# Designing a minibinder against a HybE family chaperone

The target is a [NiFe] hydrogenase assembly chaperone of the HybE family, from Methylococcales.

Target sequence: MMWLDNKQIKYTLEATFNEILDKRMRDLPVVNASLSVQAVGFNRFGEDWLGVLITPWFMNLMLLPRPNSHWRTQQPGTKIEKHFPYGAFEFTLGNEPQLGTYALCSLFSPMFQFENQAAALAAAQSALQGLLAEAAPRNVSRRDLLRGAIGKGNR

Starting binder sequence: MVERLKELLEEIKEIFKKESPQGEKALEETLKEVEEEEKEGKMNKEAILRFILLVLNYFIHTGLPNAEEVFEKFKEFLKQ

All structures and effects on binding here come from computation, not measurement, and may be mistaken.

## The end of helix 3 and beyond

Q: In trial 1, what does I60W/H61L, in binder helix 3, do to the starting design?

A: It is predicted to weaken binding greatly, so the start remains the reference, the best design so far and the basis for the next trial. Binder Trp60 keeps target Ile20 and Met25 but trades Trp57 for Arg24. Binder Leu61 retains the backbone hydrogen bond to target Asn95, yet loses histidine's hydrogen bonds to Asn60 and Tyr102 and its contact with Phe17 and Phe58. That site probably suits a polar ring, though either substitution could be responsible.

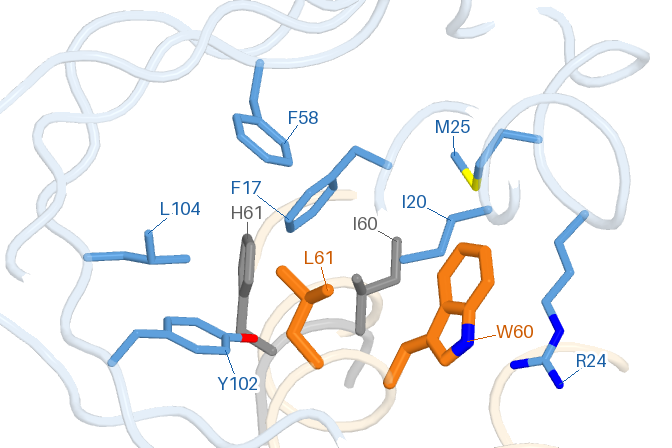
I60W/H61L near target Phe17, Met25, Phe58 and Tyr102, with old side chains gray, new ones orange and target residues blue. Only one of the repeated predictions is pictured each time, with dashes for its possible hydrogen bonds; the text counts only contacts that most of the models share.

Q: How does trial 2 fare with G63N/L78F, in the loop after helix 3 and in helix 4?

A: It outperforms the start in silico and becomes the reference. Binder Asn63 rests against target Pro97, where glycine had no steady partner, and binder Phe78 covers target Pro29 and Val30 as leucine did. Added contact surface may help, but the two contributions are not separated.

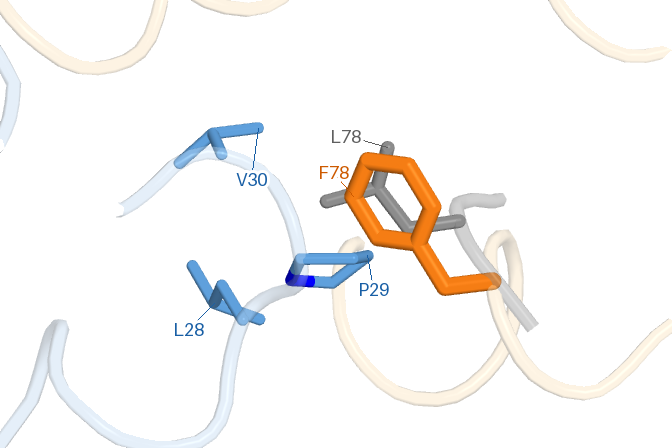
L78F beside target Leu28, Pro29 and Val30.

## The middle of helix 3 and helix 4

Q: What happens with N57F alone in trial 3?

A: The variant is expected to be a much weaker binder. Binder Asn57 hydrogen-bonds to target Trp57 and Ser109. Phenylalanine cannot make those bonds and lies against target Thr92 and Leu104 instead, apparently a poor exchange.

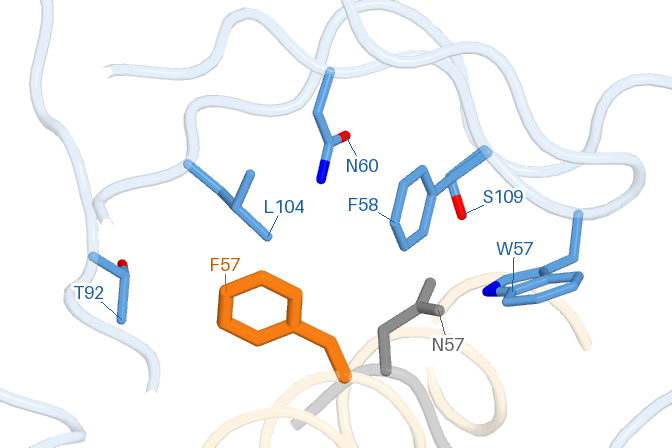
N57F among target Trp57, Thr92, Leu104 and Ser109.

Q: What is the effect of Y58H/F78Y in trial 4?

A: Predicted binding is about unchanged, and the reference stays. Binder Tyr58 only grazed target Gly77, so histidine's lack of a steady contact seems to cost little. Binder Tyr78 meets target Pro29 and Val30 just as phenylalanine did.

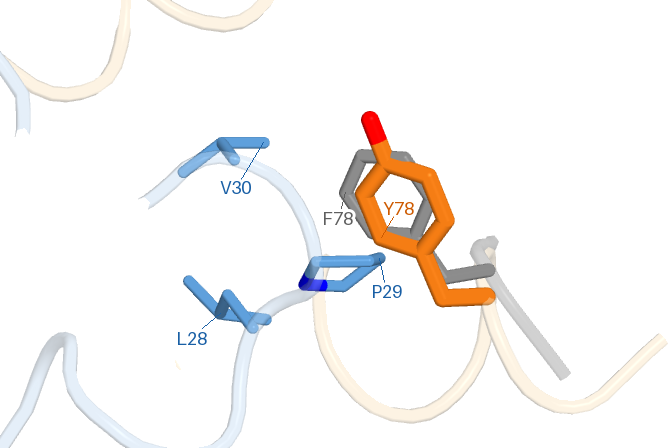
F78Y next to target Leu28, Pro29 and Val30.

Q: How does N57R compare in trial 5?

A: It underperforms the reference in silico by a wide margin. Arginine gives up the hydrogen bonds to target Trp57 and Ser109 and merely brushes Ser106. Polarity alone seems insufficient when the side chain is this long.

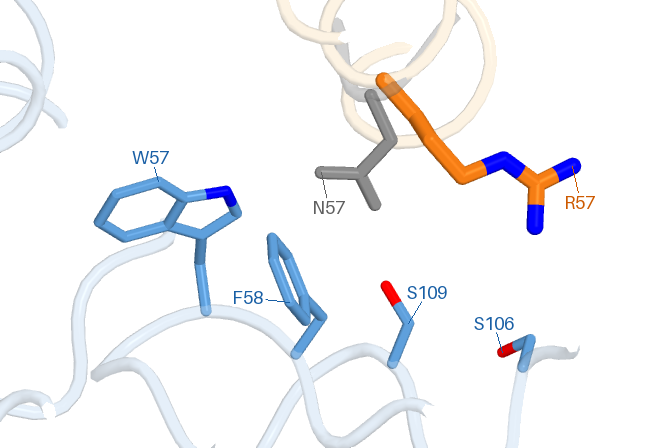
N57R with target Trp57, Ser106 and Ser109.

Q: What comes of N57D/F78A in trial 6?

A: It roughly matches the reference in silico and is not kept. Binder Asp57, similar in shape to asparagine, preserves the hydrogen bond to target Trp57, though not to Ser109. Binder Ala78 still touches target Pro29 but no longer Val30. Unless the effects cancel, a short polar residue suffices at 57 and a ring is optional at 78.

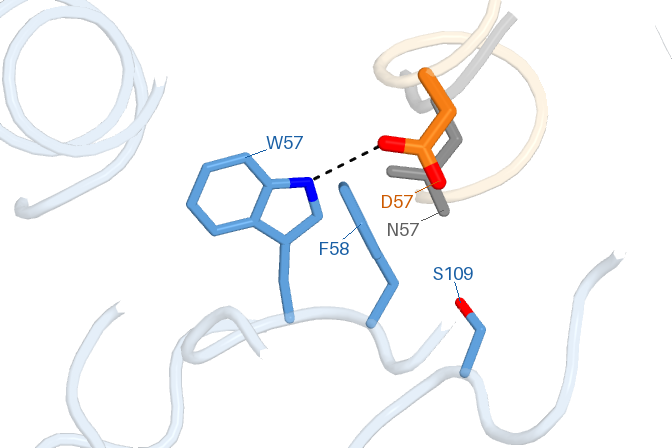
N57D near target Trp57, Phe58 and Ser109.

Q: Where does I52M/N57F leave the design in trial 7?

A: The pair is predicted to weaken binding sharply. Binder Met52 loses isoleucine's faint contact with target Val30, and binder Phe57 again trades hydrogen bonds for target Thr92 and Leu104. Given trial 3, N57F alone could account for the drop.

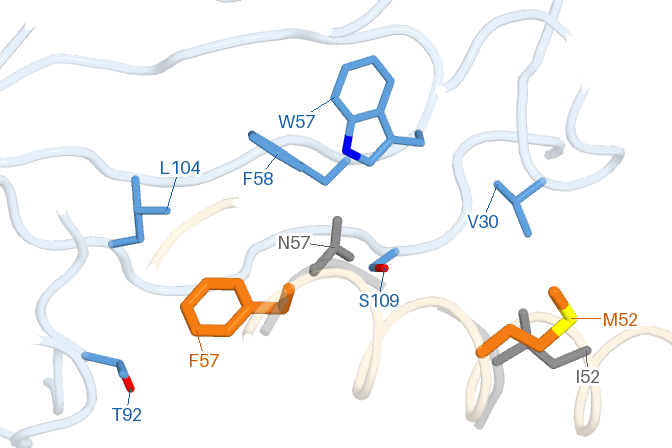
I52M/N57F with target Val30, Trp57, Thr92 and Leu104.

Q: What about N57Y/F71N in trial 8?

A: A far weaker binder is expected. The substitutions remove the side chain that bonded to target Trp57 and Ser109, and the helix 4 ring that lay on target Arg24 and Met25. The variant cannot be placed reliably on the target, so its new contacts are unknown.

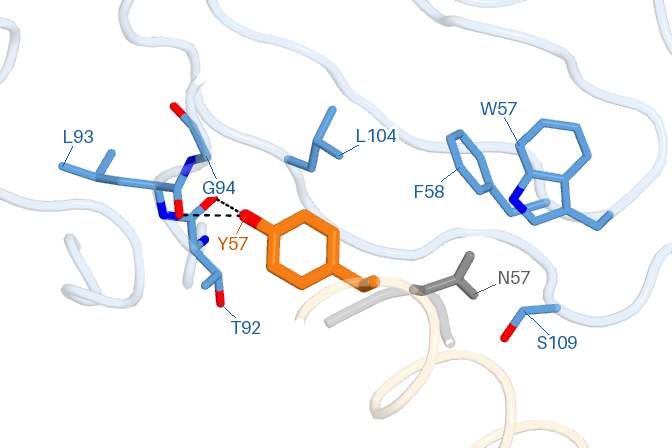
N57Y shown with target Trp57, Thr92, Leu104 and Ser109.

Q: How does T62G/F71Q perform in trial 9?

A: It underperforms heavily in silico. Binder Gln71 stays on target Arg24 and hydrogen-bonds to its backbone, but loses Met25. Binder Gly62 swaps a marginal contact with target Pro76 for one with Asn95. Lost hydrophobic contact and a helix loosened by glycine are both plausible causes.

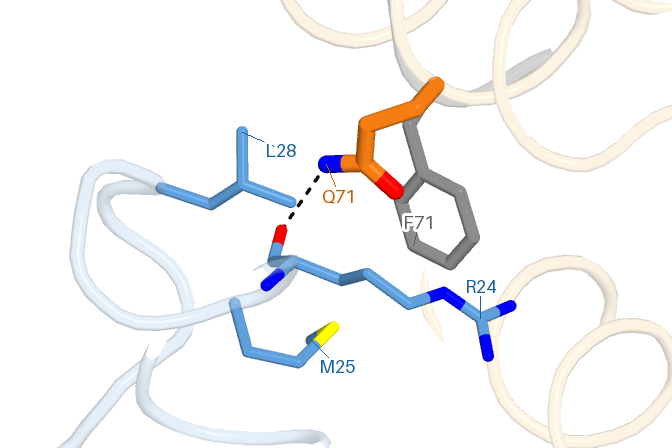
F71Q beside target Arg24, Met25 and Leu28.

## Around target Val30 and Arg24

Q: What does I52Y/L53I, in helix 3, do in trial 10?

A: It is predicted to weaken binding. Binder Tyr52 makes fuller contact with target Val30, while binder Ile53 keeps Val30 and Pro110 but loses target Trp57. The hydrogen bond from binder Asn57 to target Ser109 also goes. Leucine's shape may fit better at 53, although the added tyrosine could also disturb the patch.

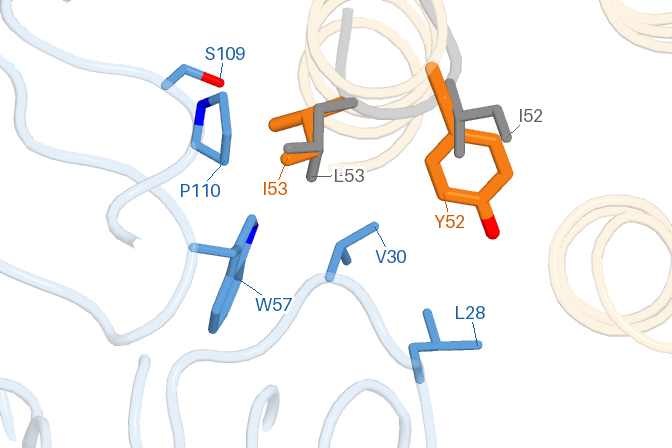
I52Y/L53I among target Val30, Trp57 and Pro110.

Q: How does trial 11 turn out with L49G/F74D, in helices 3 and 4?

A: This design is expected to be a much weaker binder. Binder Leu49 nestled against target Val30, Pro110 and Phe112, whereas binder Phe74 only skimmed target Leu28. No dependable binding arrangement emerges for the variant. Removing both hydrophobic side chains might damage the interface, the binder's own fold, or both.

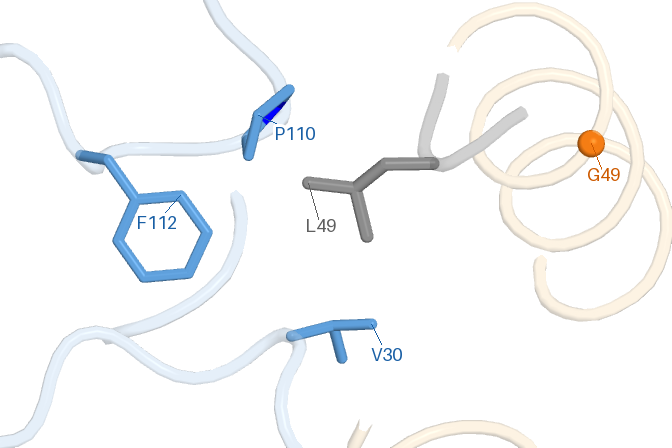
L49G, with the variant overlaid on the earlier design's pose, near target Val30, Pro110 and Phe112.

Q: What follows from E68D, in helix 4, in trial 12?

A: The substitution is predicted to strengthen binding and joins G63N/L78F in the reference. Binder Glu68 had no steady target contact, but Asp68 forms a salt bridge with target Arg24. The shorter side chain may hold the same charge in a better place. Elsewhere, binder Gln22 gains a hydrogen bond to the backbone of target Pro76.

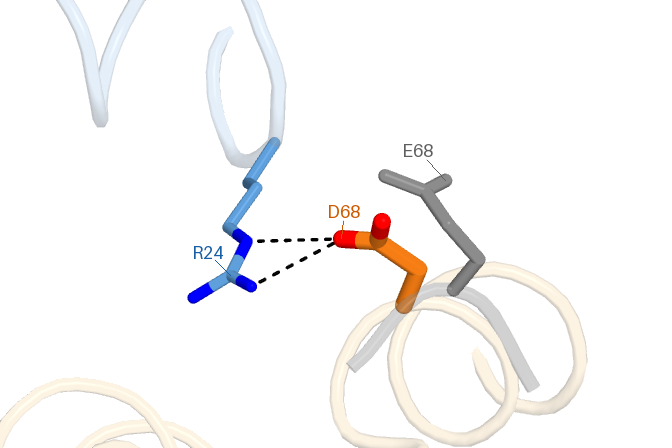
E68D beside target Arg24.

Q: How does N57L/A67E measure up in trial 13?

A: In silico, it greatly underperforms the new reference. Binder Glu67 makes a salt bridge with target Arg24, which alanine hardly reached. Binder Leu57 touches target Trp57 and Phe58 but lacks asparagine's hydrogen bonds. Since leucine is close to asparagine in size, lost polarity is a likely cause, though A67E is not tested alone.

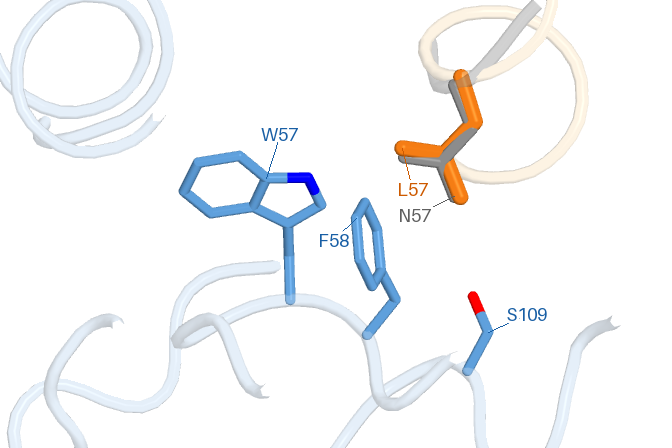
N57L next to target Trp57, Phe58 and Ser109.

## The loop and the length of helix 3

Q: What does the loop substitution N63I do in trial 14?

A: It is predicted to weaken binding. Binder Ile63 contacts target Asn95 instead of Pro97, and binder Gln22 loses its bond to target Pro76. This single change shows a modelled preference for asparagine over isoleucine, perhaps because a residue branched near the backbone suits the turn poorly.

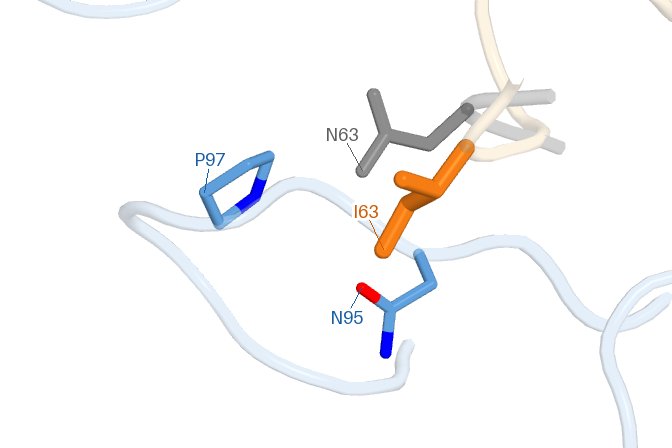
N63I with target Asn95 and Pro97.

Q: What is the result of E46L/Y58H in trial 15?

A: The variant is expected to be a weaker binder. Binder Leu46 gains only a glancing contact with target Pro110, and position 58 has no steady partner before or after. Meanwhile, binder Leu49 loses target Val30, Pro110 and Phe112. Y58H was tolerated alongside F78Y in trial 4, which points tentatively to E46L unsettling its neighbor.

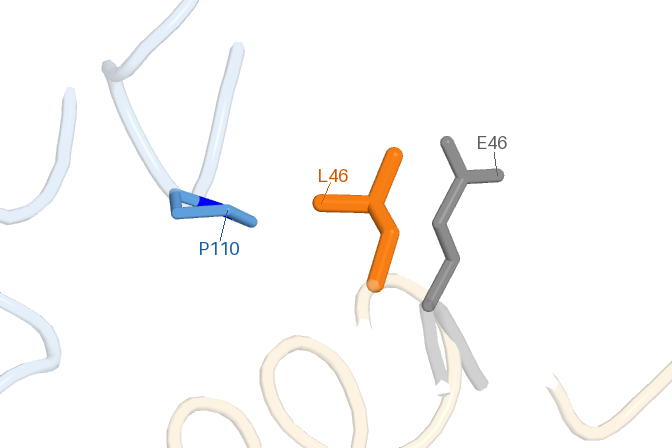
E46L near target Pro110.

Q: How does N57W/N63W fare in trial 16?

A: It underperforms the reference severely in silico. Binder Trp63 keeps the contact with target Pro97. The tryptophan at binder position 57 leaves target Trp57 and Ser109 for Thr92 and Leu104, echoing N57F and making it the likelier cause.

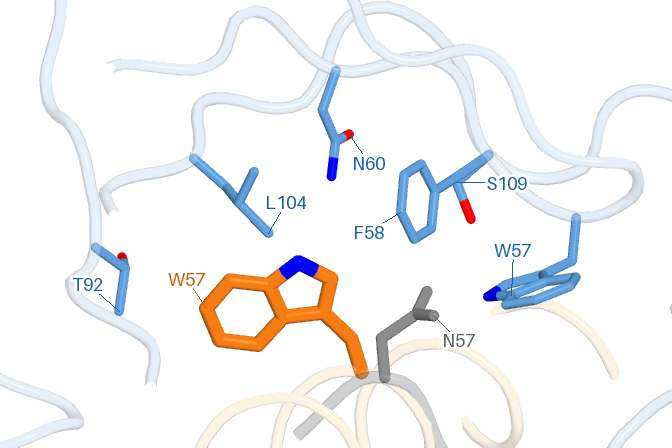
N57W among target Trp57, Thr92, Leu104 and Ser109.

Q: What happens with L53G/A67F in trial 17?

A: Binding is predicted to weaken greatly. Binder Leu53 sat against target Val30, Trp57 and Pro110, whereas glycine scarcely reaches Val30 and Ser109. Binder Phe67 leans on target Arg24 more than alanine did, but binder Phe71 loses target Met25. An emptied hydrophobic site, a less stable helix or crowding near Arg24 could each contribute.

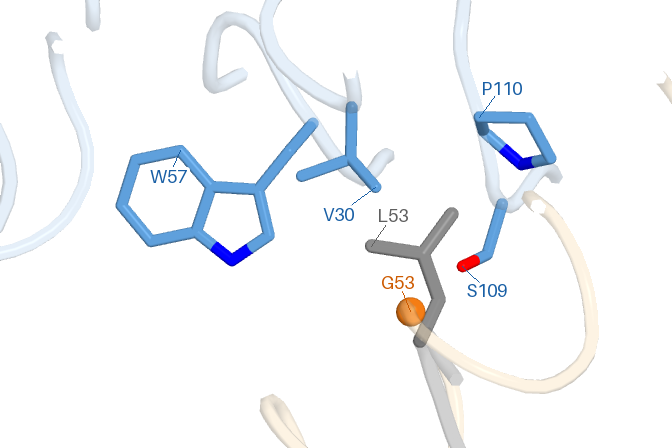
L53G beside target Val30, Trp57, Ser109 and Pro110.

Q: What comes of L53Q/T62V in trial 18?

A: A much weaker binder is expected. Binder Gln53 keeps leucine's partners, adding target Ser109 and a hydrogen bond to the backbone of target Trp57, while binder Val62 remains marginal at target Pro76. These contacts do not explain the drop. Burying a polar amide may be costly, and binder Leu49 also loses target Pro110 and Phe112.

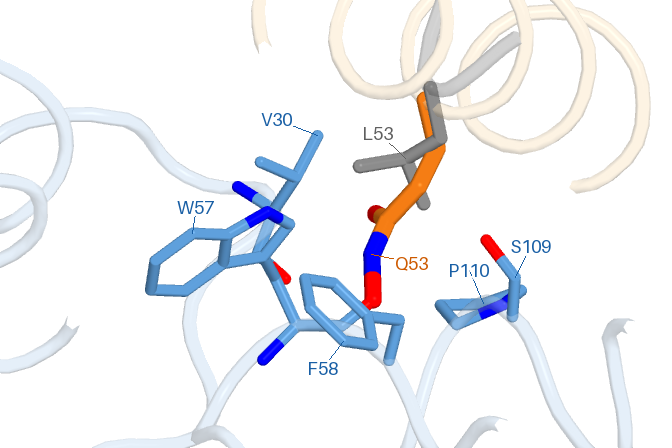
L53Q with target Val30, Trp57, Ser109 and Pro110.

## The whole interface

The best design overall, from trial 12, carries G63N/E68D/L78F. It far outperforms the start in silico, and its interface is predicted with confidence.

Final binder sequence: MVERLKELLEEIKEIFKKESPQGEKALEETLKEVEEEEKEGKMNKEAILRFILLVLNYFIHTNLPNADEVFEKFKEFFKQ

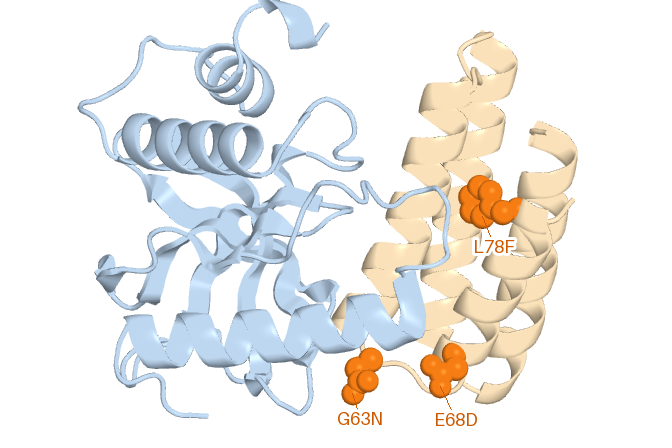
The final complex, with the target pale blue, the binder pale orange and side chains that differ from the start as orange spheres.

The predictions favor a helix 3 that combines hydrophobic contact with well-placed polar groups. Binder Leu49 and Leu53 cover the target patch around Val30 and Pro110, and binder Ile60 meets target Ile20, Met25 and Trp57. Binder position 57 wants a short hydrogen-bonding side chain, asparagine or possibly aspartate, facing target Trp57. Binder His61 supplies a polar ring among target Phe17, Phe58, Tyr102 and Leu104.

Around this core, they favor binder Asn63 at target Pro97, binder Asp68 at target Arg24, and binder Phe71 across target Arg24 and Met25. Binder position 78 appears more permissive. They disfavor bulky or nonpolar residues at 57, isoleucine at 63 and, on the evidence of paired substitutions only, replacing the binder's Leu49, Leu53, Ile60, His61 or Phe71.